# Designing a nanobody against an OsmC family peroxiredoxin

A surface that mixes lysines and arginines with nonpolar side chains poses a chemical problem: a binder must cover the greasy parts without stripping water from charges it cannot pair. This largely helical site on an OsmC family peroxiredoxin from an Acidobacteriota bacterium is such a surface, and the binder is a 115-residue nanobody. All structures and binding effects described here come from computational prediction, not laboratory measurement.

Target sequence: MDDEQGNSGAKPIELALLALGGCTGFDVITILRKMRQPVVGYDIELHAQQRSEPPRVFTHVTIKHKLSGRIKPEALEKAIHLSETRYCSVSAMIAKTAKIETTFEIIPETEAAGE

Starting nanobody: QVQLQESGGGLVQAGGSLRLSCAASGSISEDNIVTWYRQAPGKQREWVATMYDDGDTQYASSVEGRFTLSRDNAKNTVYLQMNSLKPEDTAVYYCNLFLRMQDYWGQGTQVTVSS

Predicted complex (target, then binder):
Amino acid sequence: MDDEQGNSGAKPIELALLALGGCTGFDVITILRKMRQPVVGYDIELHAQQRSEPPRVFTHVTIKHKLSGRIKPEALEKAIHLSETRYCSVSAMIAKTAKIETTFEIIPETEAAGE
Amino acid sequence: QVQLQESGGGLVQAGGSLRLSCAASGSISEDNIVTWYRQAPGKQREWVATMYDDGDTQYASSVEGRFTLSRDNAKNTVYLQMNSLKPEDTAVYYCNLFLRMQDYWGQGTQVTVSS
């Protein structure tokens, strides 16, 4: 463990946020694959606000799913919805104390894969 | 643990019809994705059709307009109605149930279409 400034590792609360990203990301990619939506790239952006007083739980979390590939927006919305309402245990846990707002972006494959 | 039993295969003349059944040992009313695949001798397994939890369906271009998916949740069964059958539809047909983030497979049922 390096110093208290976090130069080499994430704070415990940040790991909870990363666990959210990993959990819903796994669900979404798995479901999209079953829906025959080819994903070329996938990044998840996460941001959280915490309560000012201890215990400093998440109060607001934003999730942005960034995908590239031939993906229909309707299919992605369905995959996200299923993850959030049925499958993602981390999302279900965090939602008890935080508002989770989720958005997505589909990055044009032709510009990214034009090479 | 969910077990799947396919049935309804057999020998049929070109132009004929068959209805395949995929019966589950447990409830399939939860969100799931049911997919039919087929595999002819010496060929790769081929996607045929998919039914989503909301009742939406997708079909391979080779079967669209001829094959129809339906379900009976009371019997925990999904059906593949195959009309206007062609010799090239000859294959072992497999049912896949994606439920609770897990895949369940049946053993397959043989369909043979004679000219």
């Amino acid at each position: 463990m390096d110093d208290e400034q976090g130069n080499s590792g994430a704070k415990p609360i940040e790991l909870a946020l990363l666990a959210l990203g990993g959990c819903t990301g796994f669900d979404v990619i798995t479901i999209l694959r079953k829906m025959r939506q080819p994903v070329v790239g996938y990044d998840i952006e996460l941001h959280a606000q915490q309560r000012s007083e201890p215990p400093r739980v998440f109060t607001h979390v934003t999730i942005k799913h960034k995908l590239s590939g031939r993906i229909k927006p309707e299919a992605l919305e369905k995959a996200i919805h299923l993850s959030e309402t049925r499958y993602c245990s981390v999302s279900a846990m965090i939602a008890k104390t935080a508002k989770i707002e989720t958005t997505f972006e589909i990055i044009p494959e032709t510009e990214a894969a034009g090479e | 643990q969910v077990q799947l039993q396919e049935s309804g295969g057999g020998l049929v003349q070109a132009g004929g019809s068959l209805r395949l059944s995929c019966a589950a040992s447990g409830s399939i009313s939860e969100d799931n994705i049911v997919t039919w695949y087929r595999q002819a001798p010496g060929k790769q397994r081929e996607w045929v059709a998919t039914m989503y939890d909301d009742g939406d369906t997708q079909y391979a271009s080779s079967v669209e307009g001829r094959f129809t998916l339906s379900r009976d949740n009371a019997k925990n069964t999904v059906y593949l109605q195959m009309n206007s059958l062609k010799p090239e539809d000859t294959a072992v047909y497999y049912c896949n149930l994606f439920l609770r983030m897990q895949d369940y497979w049946g053993q397959g049922t043989q369909v043979t279409v004679s000219s």

Numbering runs sequentially along each chain rather than following an antibody scheme. Replacements are always in the binder, and each variant is compared with the current lead, initially the starting design.

That design pairs Asp31 with target Arg86, Asp53 and Asp54 with target Lys78, and Asp103 with target Lys34. Its Trp47, Tyr52, Phe98 and Met101 supply packing.

## Glu30 to Tyr and Met101 to Asn

Against the current lead, this variant is predicted to bind worse. Glu30 in CDR1 only grazes target Arg86, whereas Met101 in CDR3 rests on target Phe26, Thr30 and Tyr87. The variant has no reliable pose, but a short amide plausibly covers that partly aromatic patch poorly.

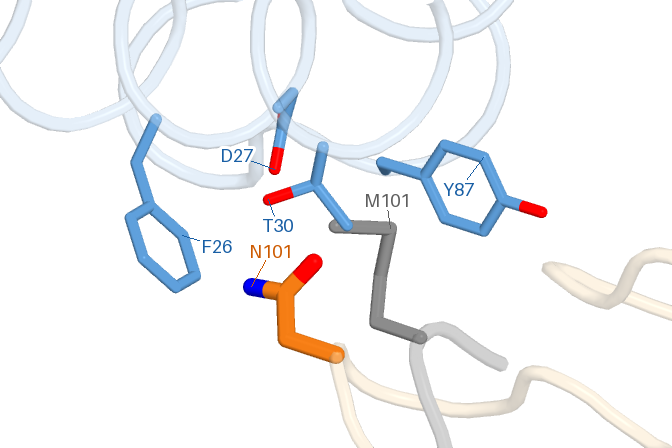
Met101 to Asn beside target Phe26, Asp27, Thr30 and Tyr87, with the old side chain gray, the new one orange and target residues blue. Only one of the repeated predictions is pictured each time, with dashes for its possible hydrogen bonds; only those that persist from model to model count as bonds in the text.

## Tyr52 to Gly and Phe98 to His

Given these replacements, the binder is expected to bind about as well as before. Gly52 in CDR2 gives up the tyrosine's packing on target Met35, and His98 in CDR3 keeps target Lys34 but loses Thr30. New contacts may compensate: binder Thr50, Asp56 and Gln58 reach target Arg36, Lys72 and the Met35 backbone, respectively. The lead is unchanged.

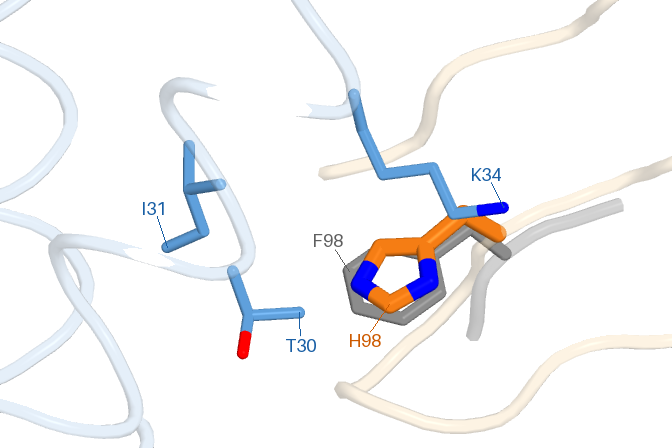
Phe98 to His beside target Thr30, Ile31 and Lys34.

## Gln58 to Ile and Met101 to Glu

Introduced into the current lead, these replacements produce a predicted loss in binding. Gln58 in CDR2 has little contact to lose, just brushing target Met35. Glu101 would bring a carboxylate onto methionine's patch, near target Asp27, though without a dependable pose repulsion remains an inference.

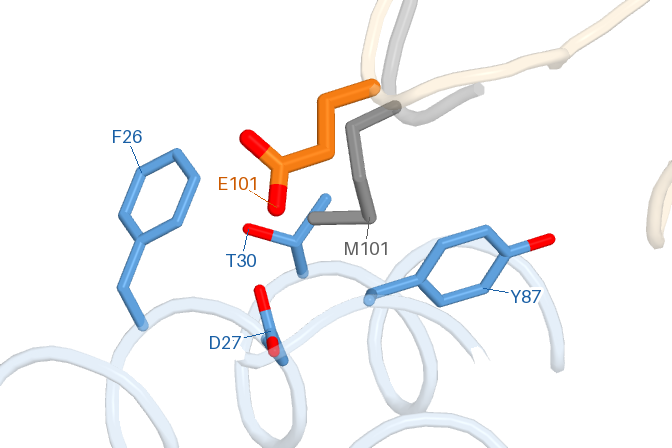
Met101 to Glu, overlaid on the earlier design's pose, with target Phe26, Asp27, Thr30 and Tyr87.

## Glu30 to Met and Asp53 to Val

The modelled interaction with the target suffers. Both replacements remove an acid, but only Asp53 in CDR2 holds a salt bridge, to target Lys78. Valine cannot reproduce it, which may be why no convincing complex emerges.

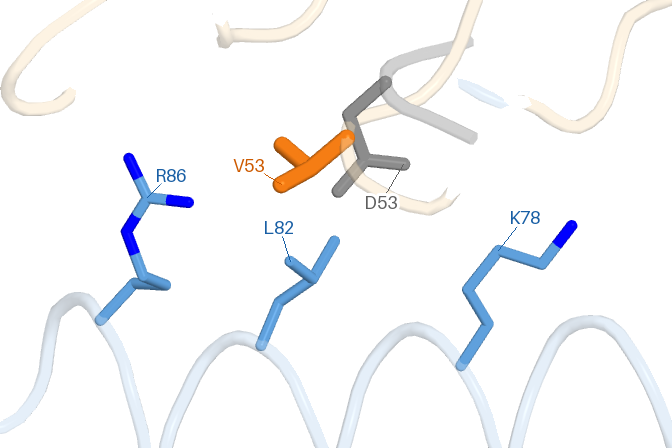
Asp53 to Val beside target Lys78, Leu82 and Arg86.

## Tyr52 to Gln and Phe98 to Gln

With both glutamines present, the binder's hold is expected to loosen, and its pose is uncertain. The original rings lie against target Met35, Thr30 and Lys34. Ring loss alone is an incomplete explanation, since glycine and histidine are tolerated together at these positions.

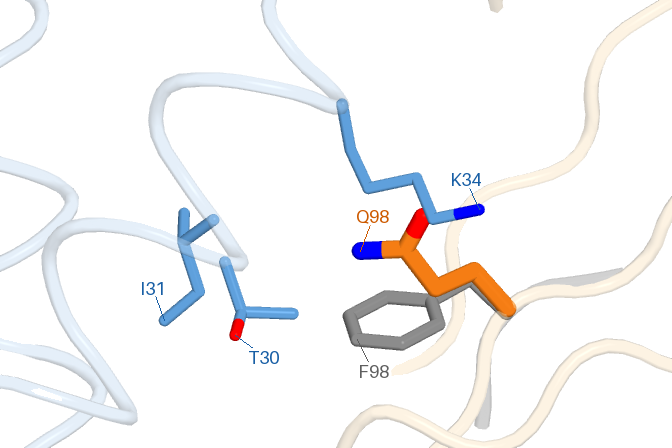
Phe98 to Gln, overlaid on the earlier design's pose, with target Thr30, Ile31 and Lys34.

## Tyr52 to Trp and Arg100 to Glu

Placed in the current lead, this pair shifts predicted binding unfavorably. Tryptophan adds bulk where tyrosine meets target Met35, while CDR3's Arg100, which skims target Tyr87, reverses charge. With no trustworthy pose, crowding and charge cannot be told apart.

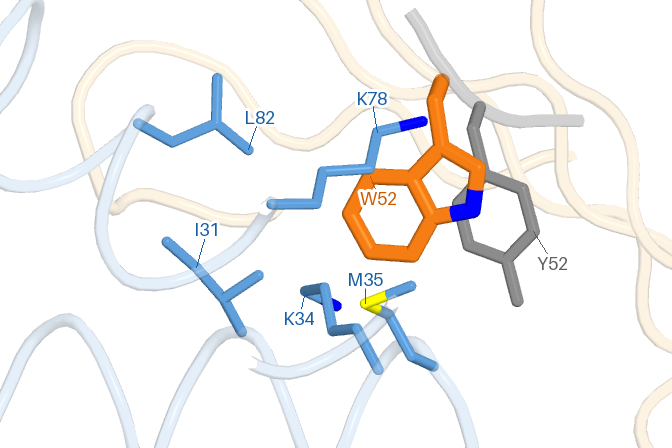
Tyr52 to Trp beside target Ile31, Lys34, Met35, Lys78 and Leu82.

## Glu30 to Asp and Asp103 to Asn

Compared with the current lead, predicted binding is weaker. Asp30 keeps the charge at a marginal contact, whereas Asn103 in CDR3 neutralizes the partner of target Lys34. That salt bridge is the likelier cost, although the new pose is unresolved.

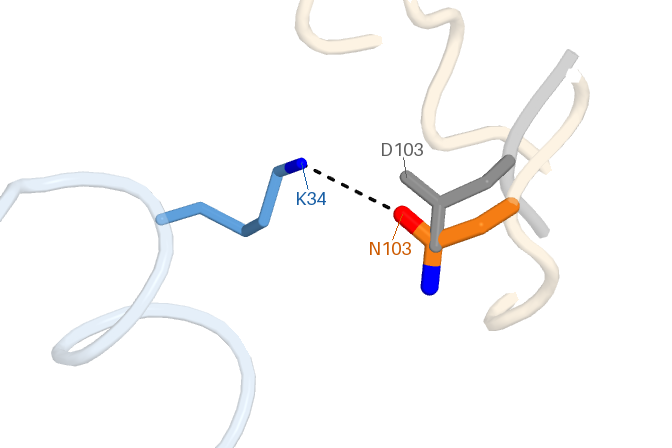
Asp103 to Asn beside target Lys34.

## Arg100 to Asn and Met101 to Asn

With two asparagines here, the binder is predicted to bind less well. Arg100 offers only a glancing touch on target Tyr87, but Met101's packing is again at stake. No credible pose results, as with the earlier polar replacements of this methionine, and the starting design remains the lead.

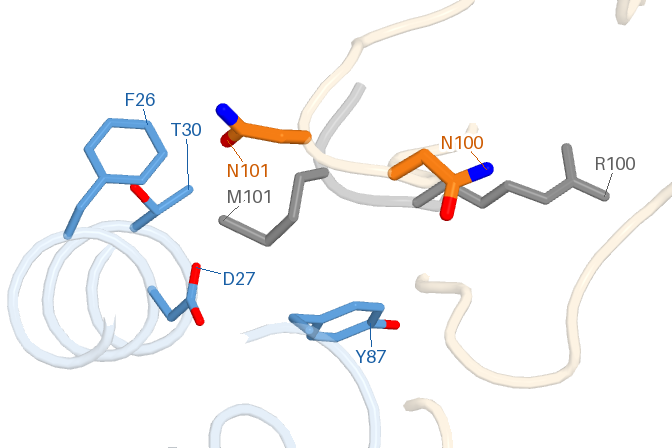
Met101 to Asn and Arg100 to Asn, overlaid on the earlier design's pose, with target Phe26, Asp27, Thr30 and Tyr87.

## Glu30 to Ser and Tyr52 to Asp

These replacements produce a large predicted gain in binding. Their own contacts do not explain it: Ser30 has no persistent partner, and Asp52 scarcely meets target Met35. Elsewhere, binder Thr50 and Gln58 settle against target Arg36, and Gln58 hydrogen bonds to the target's Met35 backbone.

Similar contacts appear with Gly52, so a small residue may let CDR2 reseat, with an acid also suiting nearby target Lys78. Neither replacement is tested alone, and both carry forward in the new lead.

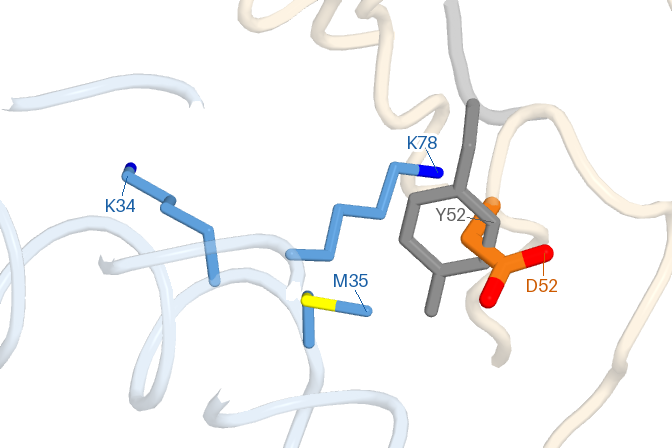
Tyr52 to Asp beside target Lys34, Met35 and Lys78.

## Asp56 to Leu and Gln58 to Glu

The computed interaction benefits, and this CDR2 variant becomes the lead. Asp56 only brushes target Lys72, whereas Leu56 packs against Lys72 and Glu74, presumably along their carbon stems. Glu58 retains target Arg36 and trades the backbone hydrogen bond for one to target Gln37, plus a salt bridge to Lys72.

Binder Thr57 gains a backbone hydrogen bond with target Lys72 and Asp52 now packs on target Met35, although Phe98 loses target Thr30.

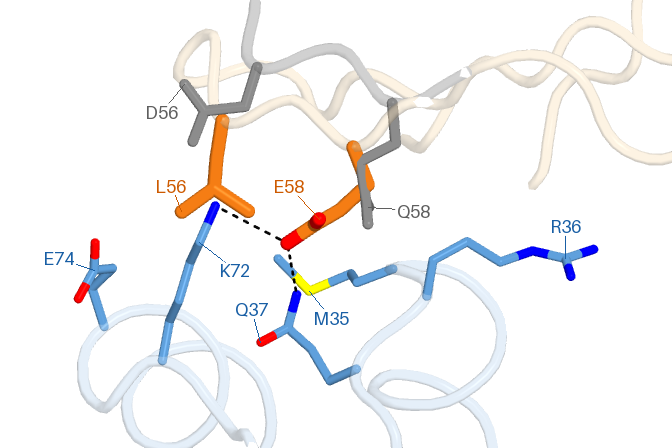
Gln58 to Glu and Asp56 to Leu beside target Met35, Arg36, Gln37, Lys72 and Glu74.

## Asp31 to Gln and Met101 to Lys

Once these replacements are present, the predicted hold loosens. Gln31 in CDR1 stays on target Leu82 but turns the Arg86 salt bridge into a hydrogen bond. Lys101 pairs with target Asp27 and keeps Tyr87, yet abandons Thr30 and Ile31. The new ion pair, and added packing between binder Asp52 and target Lys78, apparently cannot repay these losses.

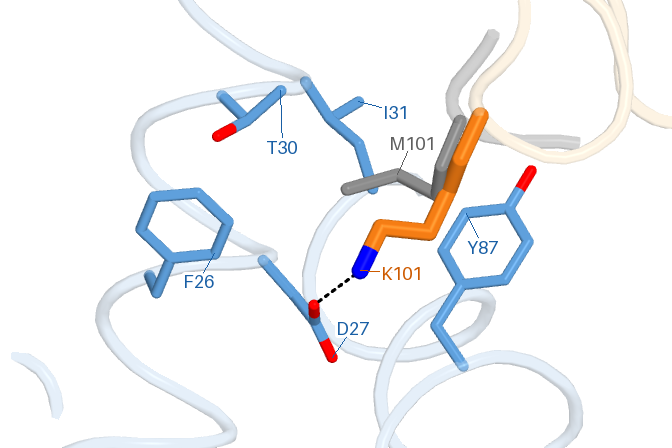
Met101 to Lys beside target Phe26, Asp27, Thr30, Ile31 and Tyr87.

## Asp54 to Lys and Leu56 to Pro

This pair moves predicted binding in the unfavorable direction. Lys54 forfeits the salt bridge to target Lys78, and Pro56 loses the packing on target Lys72 and Glu74. Binder Thr57's backbone hydrogen bond also disappears, perhaps because proline constrains the loop.

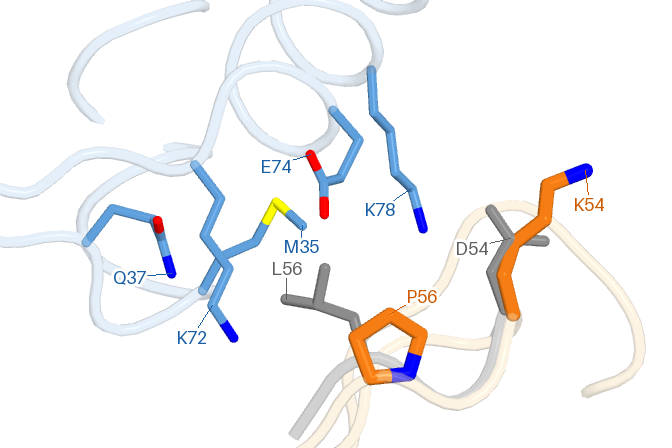
Leu56 to Pro and Asp54 to Lys beside target Met35, Gln37, Lys72, Glu74 and Lys78.

## Leu99 to Gln and Met101 to Phe

Relative to the current lead, predicted binding is better, and both replacements are kept. CDR3 position 99 has no lasting target contact before or after. Phe101 keeps methionine's contacts with target Thr30, Ile31 and Tyr87 and extends to Phe26 and Asp27, suggesting that a broad ring fills this patch better. Binder Asp31 also gains a hydrogen bond to target Tyr87, and Leu56 reaches target Met35.

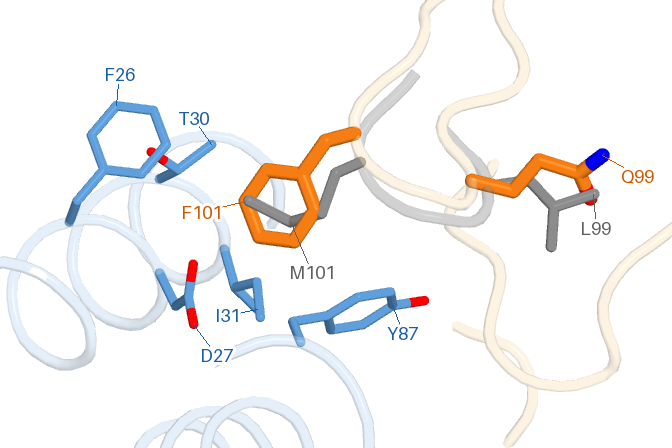
Met101 to Phe and Leu99 to Gln beside target Phe26, Asp27, Thr30, Ile31 and Tyr87.

## Ile33 to Trp and Asp52 to Leu

Given this pair, the binder is predicted to bind far worse, with no reliable pose. In the lead, Ile33 in CDR1 lies against target Lys34 and Met35, and Asp52 now bridges to target Lys78. Tryptophan may overfill the first position, while leucine removes the charge at the second.

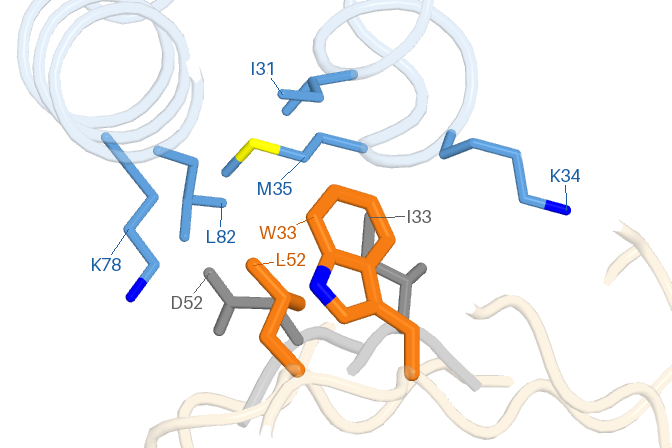
Ile33 to Trp and Asp52 to Leu beside target Ile31, Lys34, Met35, Lys78 and Leu82.

## Leu56 to Arg and Thr57 to Asp

These replacements produce no clear net change in predicted binding, so the lead stays. Arg56 surrenders packing on target Met35, Lys72, Glu74 and Ala75 and approaches the like charge of Lys78. Asp57 loses the backbone hydrogen bond, only grazing target Lys72. The contacts do not explain why this costs so little.

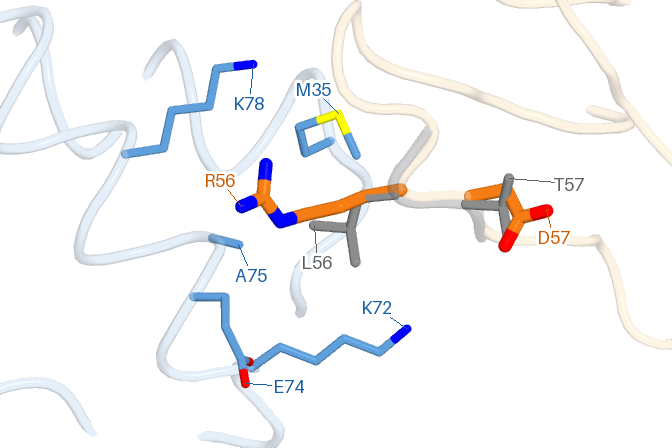
Leu56 to Arg and Thr57 to Asp beside target Met35, Lys72, Glu74, Ala75 and Lys78.

## Thr50 to Lys and Asp53 to Ser

The modelled interaction suffers severely. Lysine replaces a compact CDR2 residue resting on target Met35, near the target's positive Lys34 and Arg36, while Ser53 cannot form the salt bridge to target Lys78. Either could explain the lack of a settled pose.

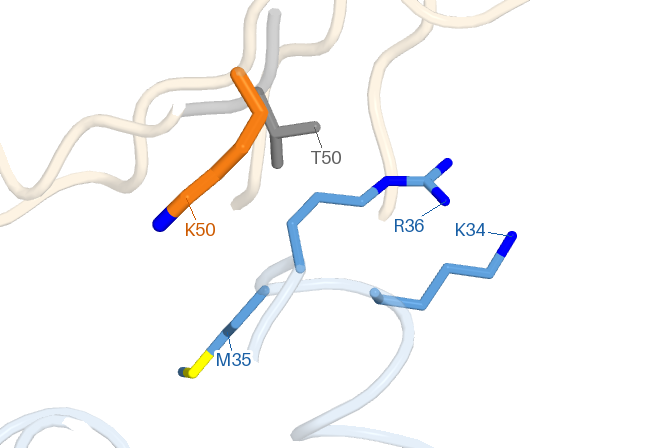
Thr50 to Lys beside target Lys34, Met35 and Arg36.

## Ile33 to Tyr and Thr35 to Tyr

With both tyrosines present, the hold is expected to loosen greatly. Binder Ile33 fits against target Lys34 and Met35, and binder Thr35 lightly touches that lysine. Two large CDR1 rings may crowd this helix, though the pose is too uncertain to show it.

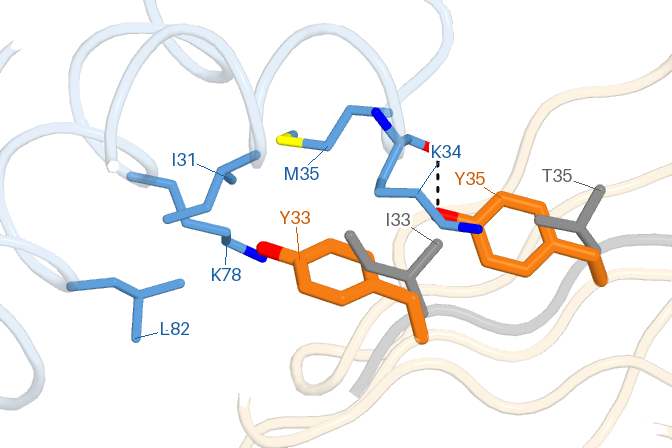
Ile33 to Tyr and Thr35 to Tyr beside target Ile31, Lys34, Met35, Lys78 and Leu82.

## The final design and what the target wants

The best design combines Glu30 to Ser, Tyr52 to Asp, Asp56 to Leu, Gln58 to Glu, Leu99 to Gln and Met101 to Phe. It is predicted to bind far better than the start, with a confidently modelled interface.

Final nanobody: QVQLQESGGGLVQAGGSLRLSCAASGSISSDNIVTWYRQAPGKQREWVATMDDDGLTEYASSVEGRFTLSRDNAKNTVYLQMNSLKPEDTAVYYCNLFQRFQDYWGQGTQVTVSS

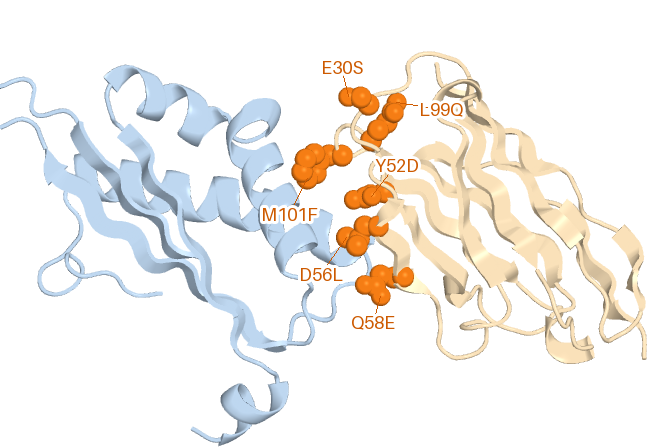
The final complex, with the target pale blue, the binder pale orange and side chains that differ from the start as orange spheres.

The predictions favor acids facing the target's positive charges: binder Asp52, Asp53 and Asp54 around Lys78, Glu58 at Lys72, Asp31 at Arg86 and Asp103 at Lys34. Framework Tyr37 and Trp47 add a hydrogen bond and packing at target Arg36.

They also favor an aromatic side chain at binder position 101, across target Phe26, Ile31 and Tyr87, and compact residues such as Ile33 and Thr50 against target Met35. Phe98 and Leu56 add packing but appear more negotiable.

Since every variant changes two residues, individual assignments remain inferences. Taken together, the predictions argue against polar or charged side chains at binder position 101, large rings at 33, added positive charge at 50 or 54, and removing the acids that pair with target Lys34, Lys78 and Arg86.